The target is phytanoyl-CoA dioxygenase from Bacteria, and the sequence shown may be one domain of it.

Target sequence: MDTDQVLLSQCHHNCVMTKAPGYSSVTLWHQDIRYWRFEQPGLVSLWLALGRETEENGALKIIPGSHRMAFTHDRLDDAKFLKPELPENQALIATARNVELEPGDALLFHAQAFHAAGRNTTDRTKLSCVFTYHAAHNAPVPGTRSAQYASIPVG

Starting binder, a minibinder: MLRPVTLEVTLDPIEDGIKITIKYKGSSKEKTLTLKDLLDFIKKNGVLILGKDGKSARITIWVRDEDDLDDFFDDDF

Modelled complex:
Amino acid sequence: MDTDQVLLSQCHHNCVMTKAPGYSSVTLWHQDIRYWRFEQPGLVSLWLALGRETEENGALKIIPGSHRMAFTHDRLDDAKFLKPELPENQALIATARNVELEPGDALLFHAQAFHAAGRNTTDRTKLSCVFTYHAAHNAPVPGTRSAQYASIPVG
Amino acid sequence: MLRPVTLEVTLDPIEDGIKITIKYKGSSKEKTLTLKDLLDFIKKNGVLILGKDGKSARITIWVRDEDDLDDFFDDDF
Repeated sequence: MDTDQVLLSQCHHNCVMTKAPGYSSVTLWHQDIRYWRFEQPGLVSLWLALGRETEENGALKIIPGSHRMAFTHDRLDDAKFLKPELPENQALIATARNVELEPGDALLFHAQAFHAAGRNTTDRTKLSCVFTYHAAHNAPVPGTRSAQYASIPVG
Repeated sequence: MLRPVTLEVTLDPIEDGIKITIKYKGSSKEKTLTLKDLLDFIKKNGVLILGKDGKSARITIWVRDEDDLDDFFDDDF
């Protein structure tokens, strides 16, 4: 019974994300799971658009199918971003898709999915809400930030 | 070689769970899922885009040919 439950993490995301106007703010290609400590990598995040999200204002880009791919550490820099100089990474990034959303739309994506975002070149702040969910049987690793607060049952 | 195909998805909360319906042209499949089953389905695809009504959604699958599409609709969720 409890093994069928979905939980909301209180430790990861669970916040409003902002992307202010400007040309200097980019989000490099990364997988969220590399910054989290769970027994299994199968978490899902919900990215709720509070306004229109477009390439111009820094909407997410996602590499389709990347949640199923294996990546050795030599493809990533010390901060866990894809090294942009590697030809195999360049080929992978070339398959990326922009995720354009209308206000109220949501993107649900696997914690192993590579994603990034460009600059917000508009004159308005982009606002989003982000939440992260996991199965009850997929526990956070004790003693880590992921286990600091109990997850909340959903439904 | 692989090409993306976007599939229409409907999520309908009903008494026994969440009825997920996936349609593409003349093909469809549906199943009633627990919330955990729905999480697992999203994990399998990797990405799901949910419209503002909370019920209309899309997924994208990558296929080589029509046989892969036929297999998708014959397979379980």

Structures and outcomes alike are computed here, not measured: whether an edit strengthens, weakens or preserves binding is a model's judgment.

## Design 1: K31S/L39D/I42G

Problem: The first parent is the starting binder. Three edits arrive together: K31S on strand 3, and L39D and I42G on helix 1. What happens when a helix gives up two greasy side chains, one for a negative charge and one for no side chain at all?

Solution: The design is expected to reduce affinity greatly, so the parent stays. In the parent, binder Leu39 rests against target Val6, Val44, His134 and Ala135, while binder Ile42 covers target Val44 and Leu108. Binder Lys31 has no lasting contact with the target. With the edits, the model finds no dependable placement for the binder, so no new contacts can be read. A likely reason is that a charge and a bare glycine suit this largely nonpolar patch poorly, though the three edits cannot be judged separately.

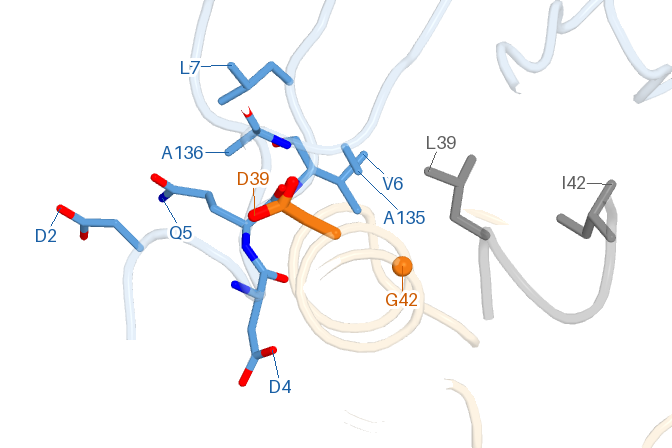
L39D and I42G laid onto the parent's pose, with the old side chains in gray, the new ones in orange and target residues including Val6, Ala135 and Ala136 in blue. Throughout, dashed lines are the polar contacts of just the one model drawn; the text goes by what most predictions agree on, which may be fewer bonds.

## Design 2: T60I

Problem: T60I swaps a small polar residue on strand 5 of the binder for a larger, nonpolar one. Does more greasy surface help here?

Solution: No: this single edit is expected to reduce affinity by a wide margin, and the parent is kept. Binder Thr60 has no steady contact with the target beforehand, and afterwards the modelled complex has no trustworthy arrangement. The contacts therefore don't explain the drop. The lesson is one of caution: a residue that seems idle at an interface is not always free to change.

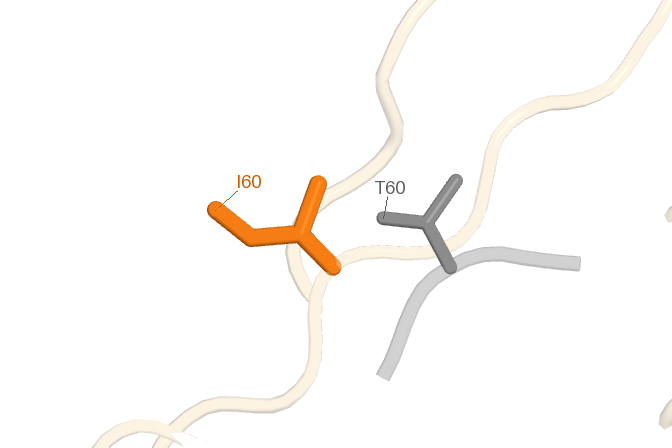
T60I on strand 5 of the binder, with no target residue close enough to be drawn.

## Design 3: N45L

Problem: N45L sits near the end of helix 1 in the binder and trades a polar side chain for a nonpolar one of similar size. Is that an easy exchange?

Solution: The edit is expected to reduce affinity severely, and the parent is unchanged. Binder Asn45 makes only a marginal contact with target His67, and with leucine the predicted complex loses its reliable pose. So slight a contact cannot account for so large a fall, and the cause stays open.

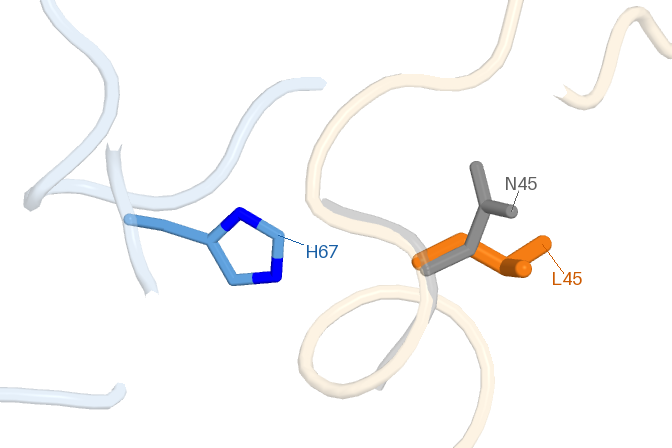
N45L near target His67.

## Design 4: L35F/L50E/K52H

Problem: Now three regions change at once. L35F enlarges a nonpolar residue on helix 1, L50E puts a negative charge on strand 4, and K52H alters a loop lysine. Can the binder absorb all three?

Solution: It is not expected to: affinity should fall sharply, and the parent carries on. Before the edits, binder Leu35 lies against target Val6 and Val154. Binder Leu50 pairs backbone to backbone with target Ala106 and sets its side chain against target Leu108. Binder Lys52 touches target Gly104, and its backbone hydrogen-bonds to target Asp105. Afterwards no credible pose remains. A charged glutamate beside target Leu108 is a plausible culprit, but nothing here isolates it from its companions.

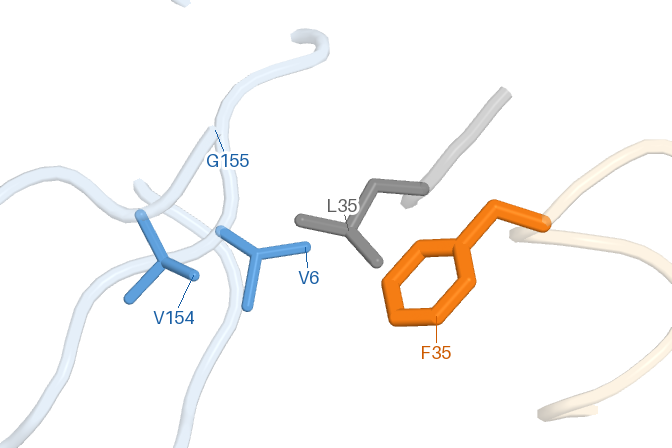
L35F laid onto the parent's pose, near target Val6, Val154 and Gly155.

## Design 5: V47K

Problem: V47K places a long, positively charged side chain at the start of strand 4, where the binder has a compact nonpolar one. Will the target accept the charge?

Solution: A large reduction in affinity is expected, and the parent holds its place. Binder Val47 nestles against target Ile62, a contact between two nonpolar side chains. With lysine, the model no longer commits to a binding arrangement. The probable reason is polarity: a charged group is a poor partner for isoleucine.

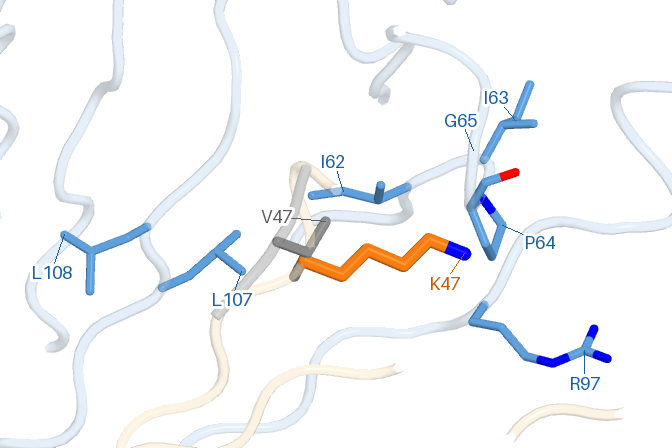
V47K laid onto the parent's pose, with target residues including Ile62, Pro64, Arg97 and Leu108.

## Design 6: N45D

Problem: N45D returns to the end of helix 1. Asparagine and aspartate are nearly the same size, but aspartate normally carries a negative charge. Is so small a change noticed?

Solution: Yes, and strongly: the edit is expected to reduce affinity far below the parent, which remains in use. Binder Asn45 still has only its faint contact with target His67 to lose, and the aspartate version has no dependable pose. Leucine and aspartate differ greatly in character, yet both fail here, so neither added grease nor added charge is a sufficient explanation. The contacts do not settle it.

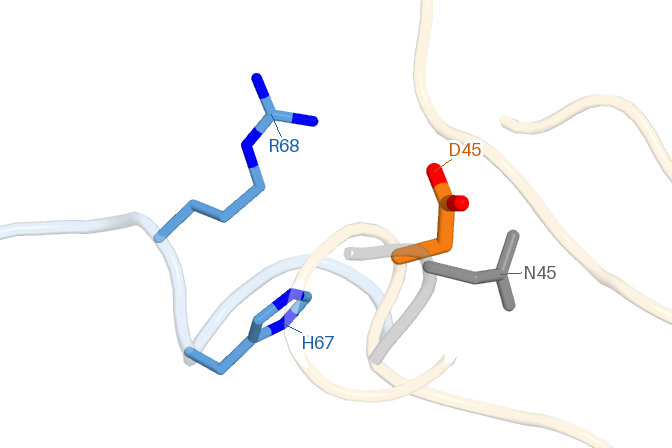
N45D near target His67 and Arg68.

## Design 7: L39F

Problem: L39F revisits the middle of helix 1, this time keeping the side chain nonpolar while making it larger and aromatic. Is there room for it?

Solution: There appears to be: the edit is expected to enhance affinity, and this design becomes the new parent. Binder Leu39 touches target Val6, Val44, His134 and Ala135. Binder Phe39 keeps all four and adds target Tyr133. The likely gain comes from a broader nonpolar, aromatic surface covering more of the same patch.

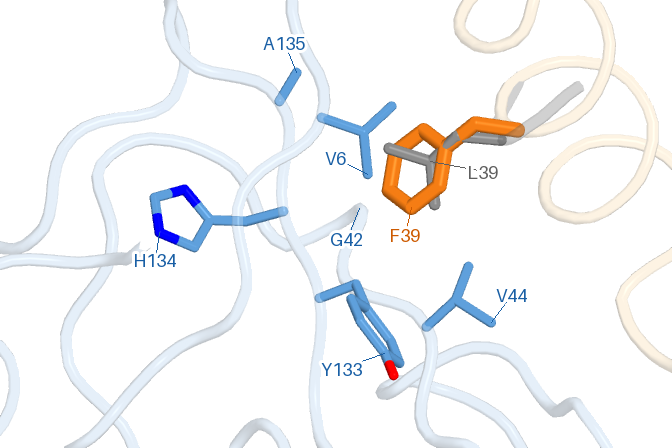
L39F among target Val6, Val44, Tyr133, His134 and Ala135.

## Design 8: W62M

Problem: With Phe39 in place, W62M replaces a bulky aromatic residue on strand 5 with a slimmer, flexible, nonpolar one. Does giving up the ring cost anything?

Solution: On the contrary, affinity is expected to improve, and the parent now carries both L39F and W62M. Binder Trp62 sits against target Pro64, and binder Met62 does the same. Since the listed contact is unchanged, it does not explain the gain. It shows only that a nonpolar side chain can serve this spot without being aromatic.

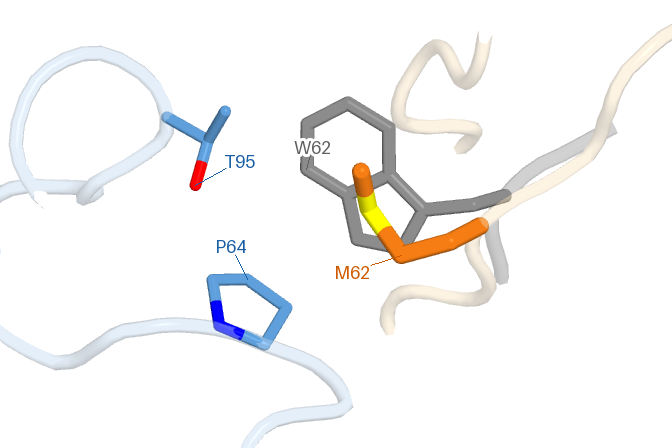
W62M near target Pro64 and Thr95.

## Design 9: G51K

Problem: G51K gives a loop glycine a long, positively charged side chain. Could a new charge find a partner on the target?

Solution: It finds one, yet the edit is expected to reduce affinity heavily, and the parent stays. Binder Gly51 only grazes target Gly104 and Asp105, whereas binder Lys51 forms a salt bridge with Asp105. Elsewhere, the backbone of binder Lys44 loses its hydrogen bond to target Arg68. That loss may contribute, but it hardly accounts for the whole fall. An attractive new contact does not guarantee a better prediction.

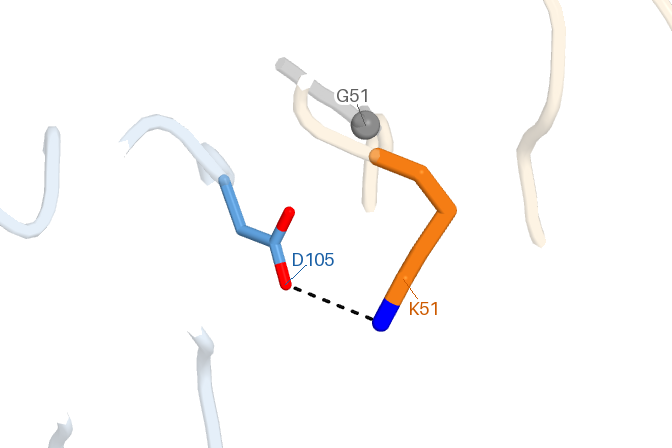
G51K near target Asp105.

## Design 10: T60I

Problem: T60I comes round again, but the parent now has Phe39 and Met62. Does the same edit meet the same fate?

Solution: This time it is expected to leave affinity about the same, and the parent is retained. Binder Thr60 now touches target Pro64, and binder Ile60 touches both Pro64 and target Arg97. Binder Thr6 also gains a hydrogen bond to Arg97, and binder Met62 reaches target Thr95. These extra contacts bring no clear predicted benefit. Still, the contrast with the earlier attempt shows that an edit's effect depends on the design around it.

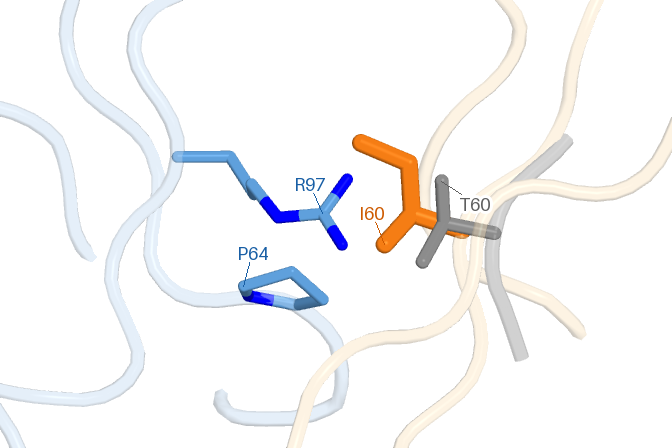
T60I near target Pro64 and Arg97.

## Design 11: L38F

Problem: L38F enlarges a nonpolar residue on helix 1, right beside Phe39. Does the success of one phenylalanine extend to its neighbor?

Solution: It does not seem to; the edit is expected to reduce affinity, and the parent is unchanged. Neither binder Leu38 nor binder Phe38 has a lasting contact with the target. What changes is nearby, where binder Lys43 no longer rests against target Val44. The added bulk may disturb the helix's fit, though that is only an inference.

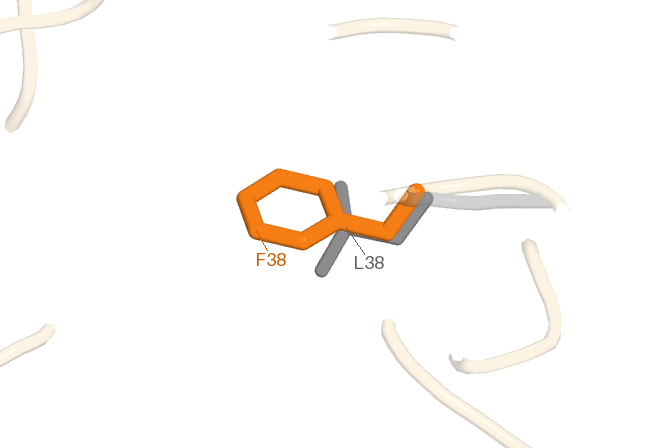
L38F on helix 1 of the binder, with no target residue close enough to be drawn.

## Design 12: L38F/K43M/T60I

Problem: L38F now travels with T60I and with K43M, which replaces a charged helix 1 residue with an uncharged, nonpolar one. Can the company rescue it?

Solution: No rescue is predicted: affinity is expected to drop greatly, and the parent remains. Binder Met43 keeps every contact of Lys43, against target Gly42, Val44 and His110, plus a backbone hydrogen bond to target His67. Binder Ile60 stays on target Pro64. Binder Pro4 gains contact with Pro64 and binder Leu35 with target Val6, while binder Phe39 loses target Ala135. These modest shifts don't explain so large a loss, and the trio cannot be untangled.

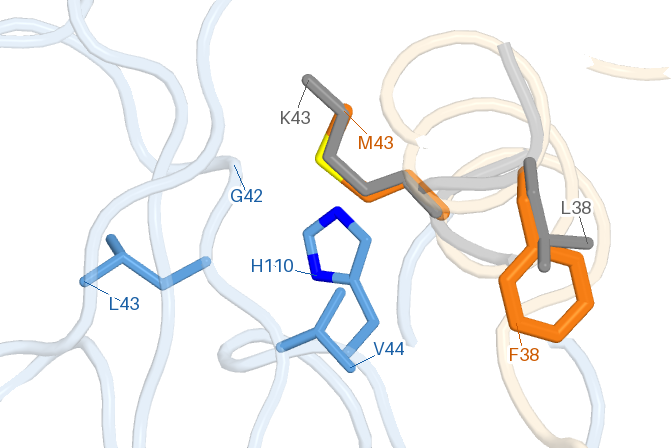
K43M and L38F, with target Gly42, Leu43, Val44 and His110.

## Design 13: K43M/G51K/T60I

Problem: Keep K43M and T60I, leave position 38 as leucine, and bring back G51K instead. What does this trio do?

Solution: It is expected to enhance affinity, and it becomes the new parent. Binder Met43 preserves the contacts of Lys43. Binder Lys51 again forms its salt bridge with target Asp105, binder Ile60 spans target Pro64 and Arg97, and binder Thr6 hydrogen-bonds to Arg97. Binder Phe39 gives up target Ala135. Opposite charges at position 51 are a reasonable part of the story, but G51K alone fares badly, so the credit belongs to the combination.

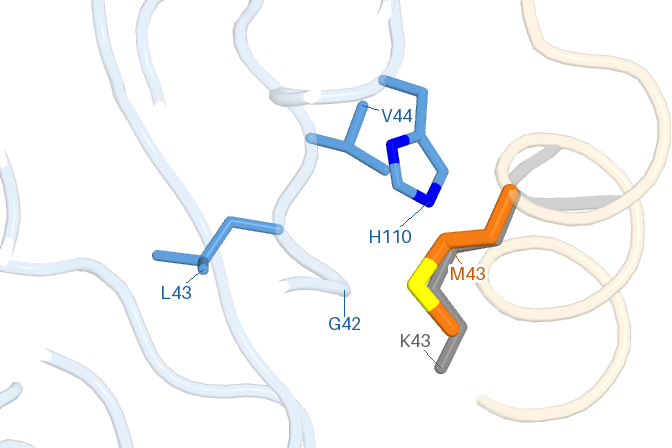
K43M near target Gly42, Leu43, Val44 and His110.

## Design 14: F39N

Problem: F39N replaces the helix 1 phenylalanine with a smaller, polar residue. How much rests on that ring?

Solution: A great deal, it seems: the edit is expected to reduce affinity drastically, and the parent stands. Binder Phe39 covers target Val6, Val44, Tyr133 and His134, and with asparagine the model offers no convincing pose. The likely reason is that a small polar side chain cannot replace the lost nonpolar surface.

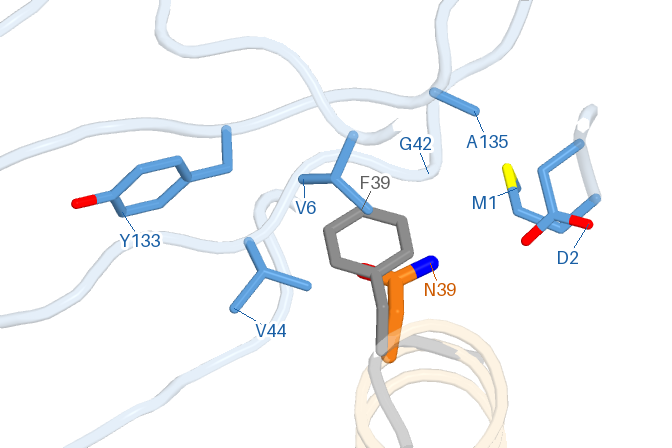
F39N, with target residues including Val6, Val44, Tyr133 and Ala135.

## Design 15: M43T/G46N/I60L

Problem: M43T shortens a helix 1 side chain and makes it polar, G46N adds a side chain to the loop that follows, and I60L exchanges one nonpolar residue for another. Does the interface tolerate the set?

Solution: It is expected to reduce affinity by a large amount, leaving the parent in place. Binder Thr43 loses target Val44 and the backbone hydrogen bond to target His67. Binder Gly46 has backbone hydrogen bonds to target His67 and His110, but Asn46 keeps only a slight touch on His67. Binder Leu60 matches the contacts of Ile60. New contacts by binder Pro4 with target Pro64 and Thr95, and by binder Ile42 with target Phe109, do not compensate. The lost hydrogen bonds are a likely cause, shared between two edits.

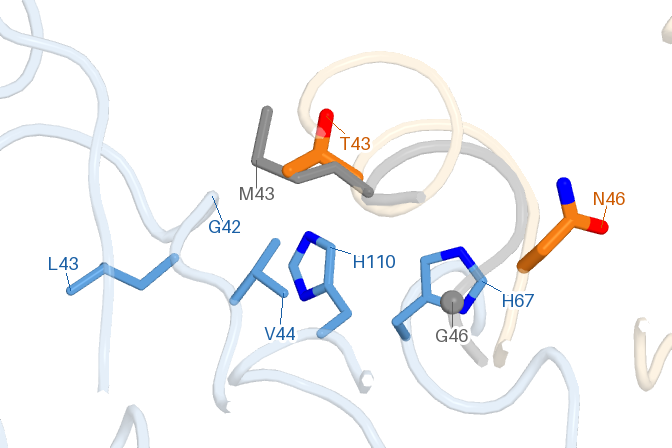
M43T and G46N, with target Gly42, Val44, His67 and His110.

## Design 16: L35Q/N45K/L48M

Problem: L35Q makes a helix 1 residue polar, N45K adds a positive charge at the helix end, and L48M keeps a strand 4 residue nonpolar. Where does the balance fall?

Solution: Affinity is expected to be reduced, and the parent is kept. Binder Leu35 rests on target Val154, which Gln35 scarcely reaches. Position 45 still just brushes target His67, and binder Met48 retains both the backbone pairing and the side-chain contact with target Leu108. Binder Pro4 gains target Thr95 and a backbone hydrogen bond to target Arg97. Weaker nonpolar contact at position 35 may matter, but the edits are not separated.

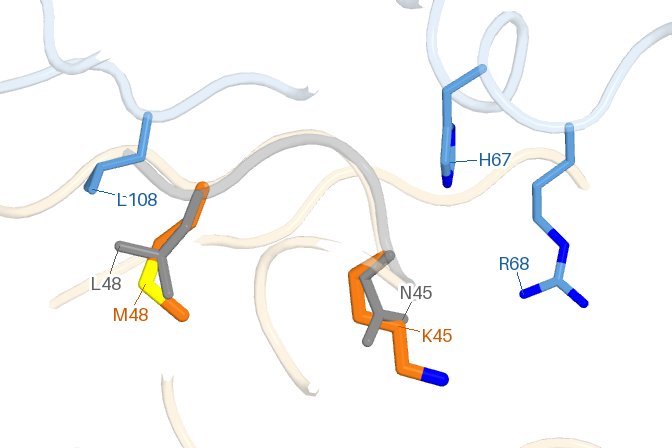
L48M and N45K, with target His67, Arg68 and Leu108.

## The best design

The best design overall is the one reached with K43M/G51K/T60I, which also carries L39F and W62M. It is expected to bind far more strongly than the starting binder.

Best binder: MLRPVTLEVTLDPIEDGIKITIKYKGSSKEKTLTLKDLFDFIMKNGVLILKKDGKSARIIIMVRDEDDLDDFFDDDF

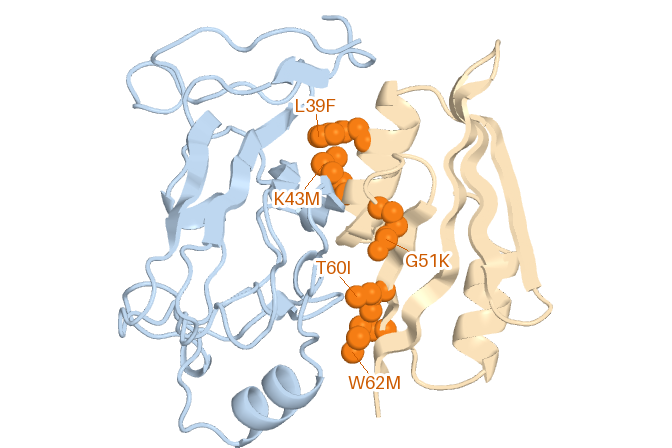
The whole complex, with the target in pale blue, the binder in pale orange and the side chains that differ from the start as orange spheres.

## What this target wants from a binder

The predictions favor a nonpolar helix face against target Val6, Val44, Tyr133 and His134. Position 39 carries the clearest lesson: phenylalanine improves on leucine, asparagine fails, and aspartate fails in company. Ile42 and Leu35 support this face, though their replacements are tested only in groups. Methionine at 43 belongs to a winning trio and a losing one, so its own value is unknown.

Where the helix gives way to strand 4, the predictions favor keeping Gly46, whose backbone bonds to target His67 and His110, and a nonpolar Val47 against target Ile62. Leu48 and Leu50 pair through their backbones with target Leu108 and Ala106. On strand 5, nonpolar side chains at 60 and 62 suit target Pro64, with methionine preferred to tryptophan at 62. Lysine at 51 can meet the charge of target Asp105, but its benefit appears only alongside other edits.

What to avoid is a charge facing target Ile62, a polar residue at 39 and, more tentatively, extra bulk at 38. Asn45 is best left alone, even though its contacts do not reveal why.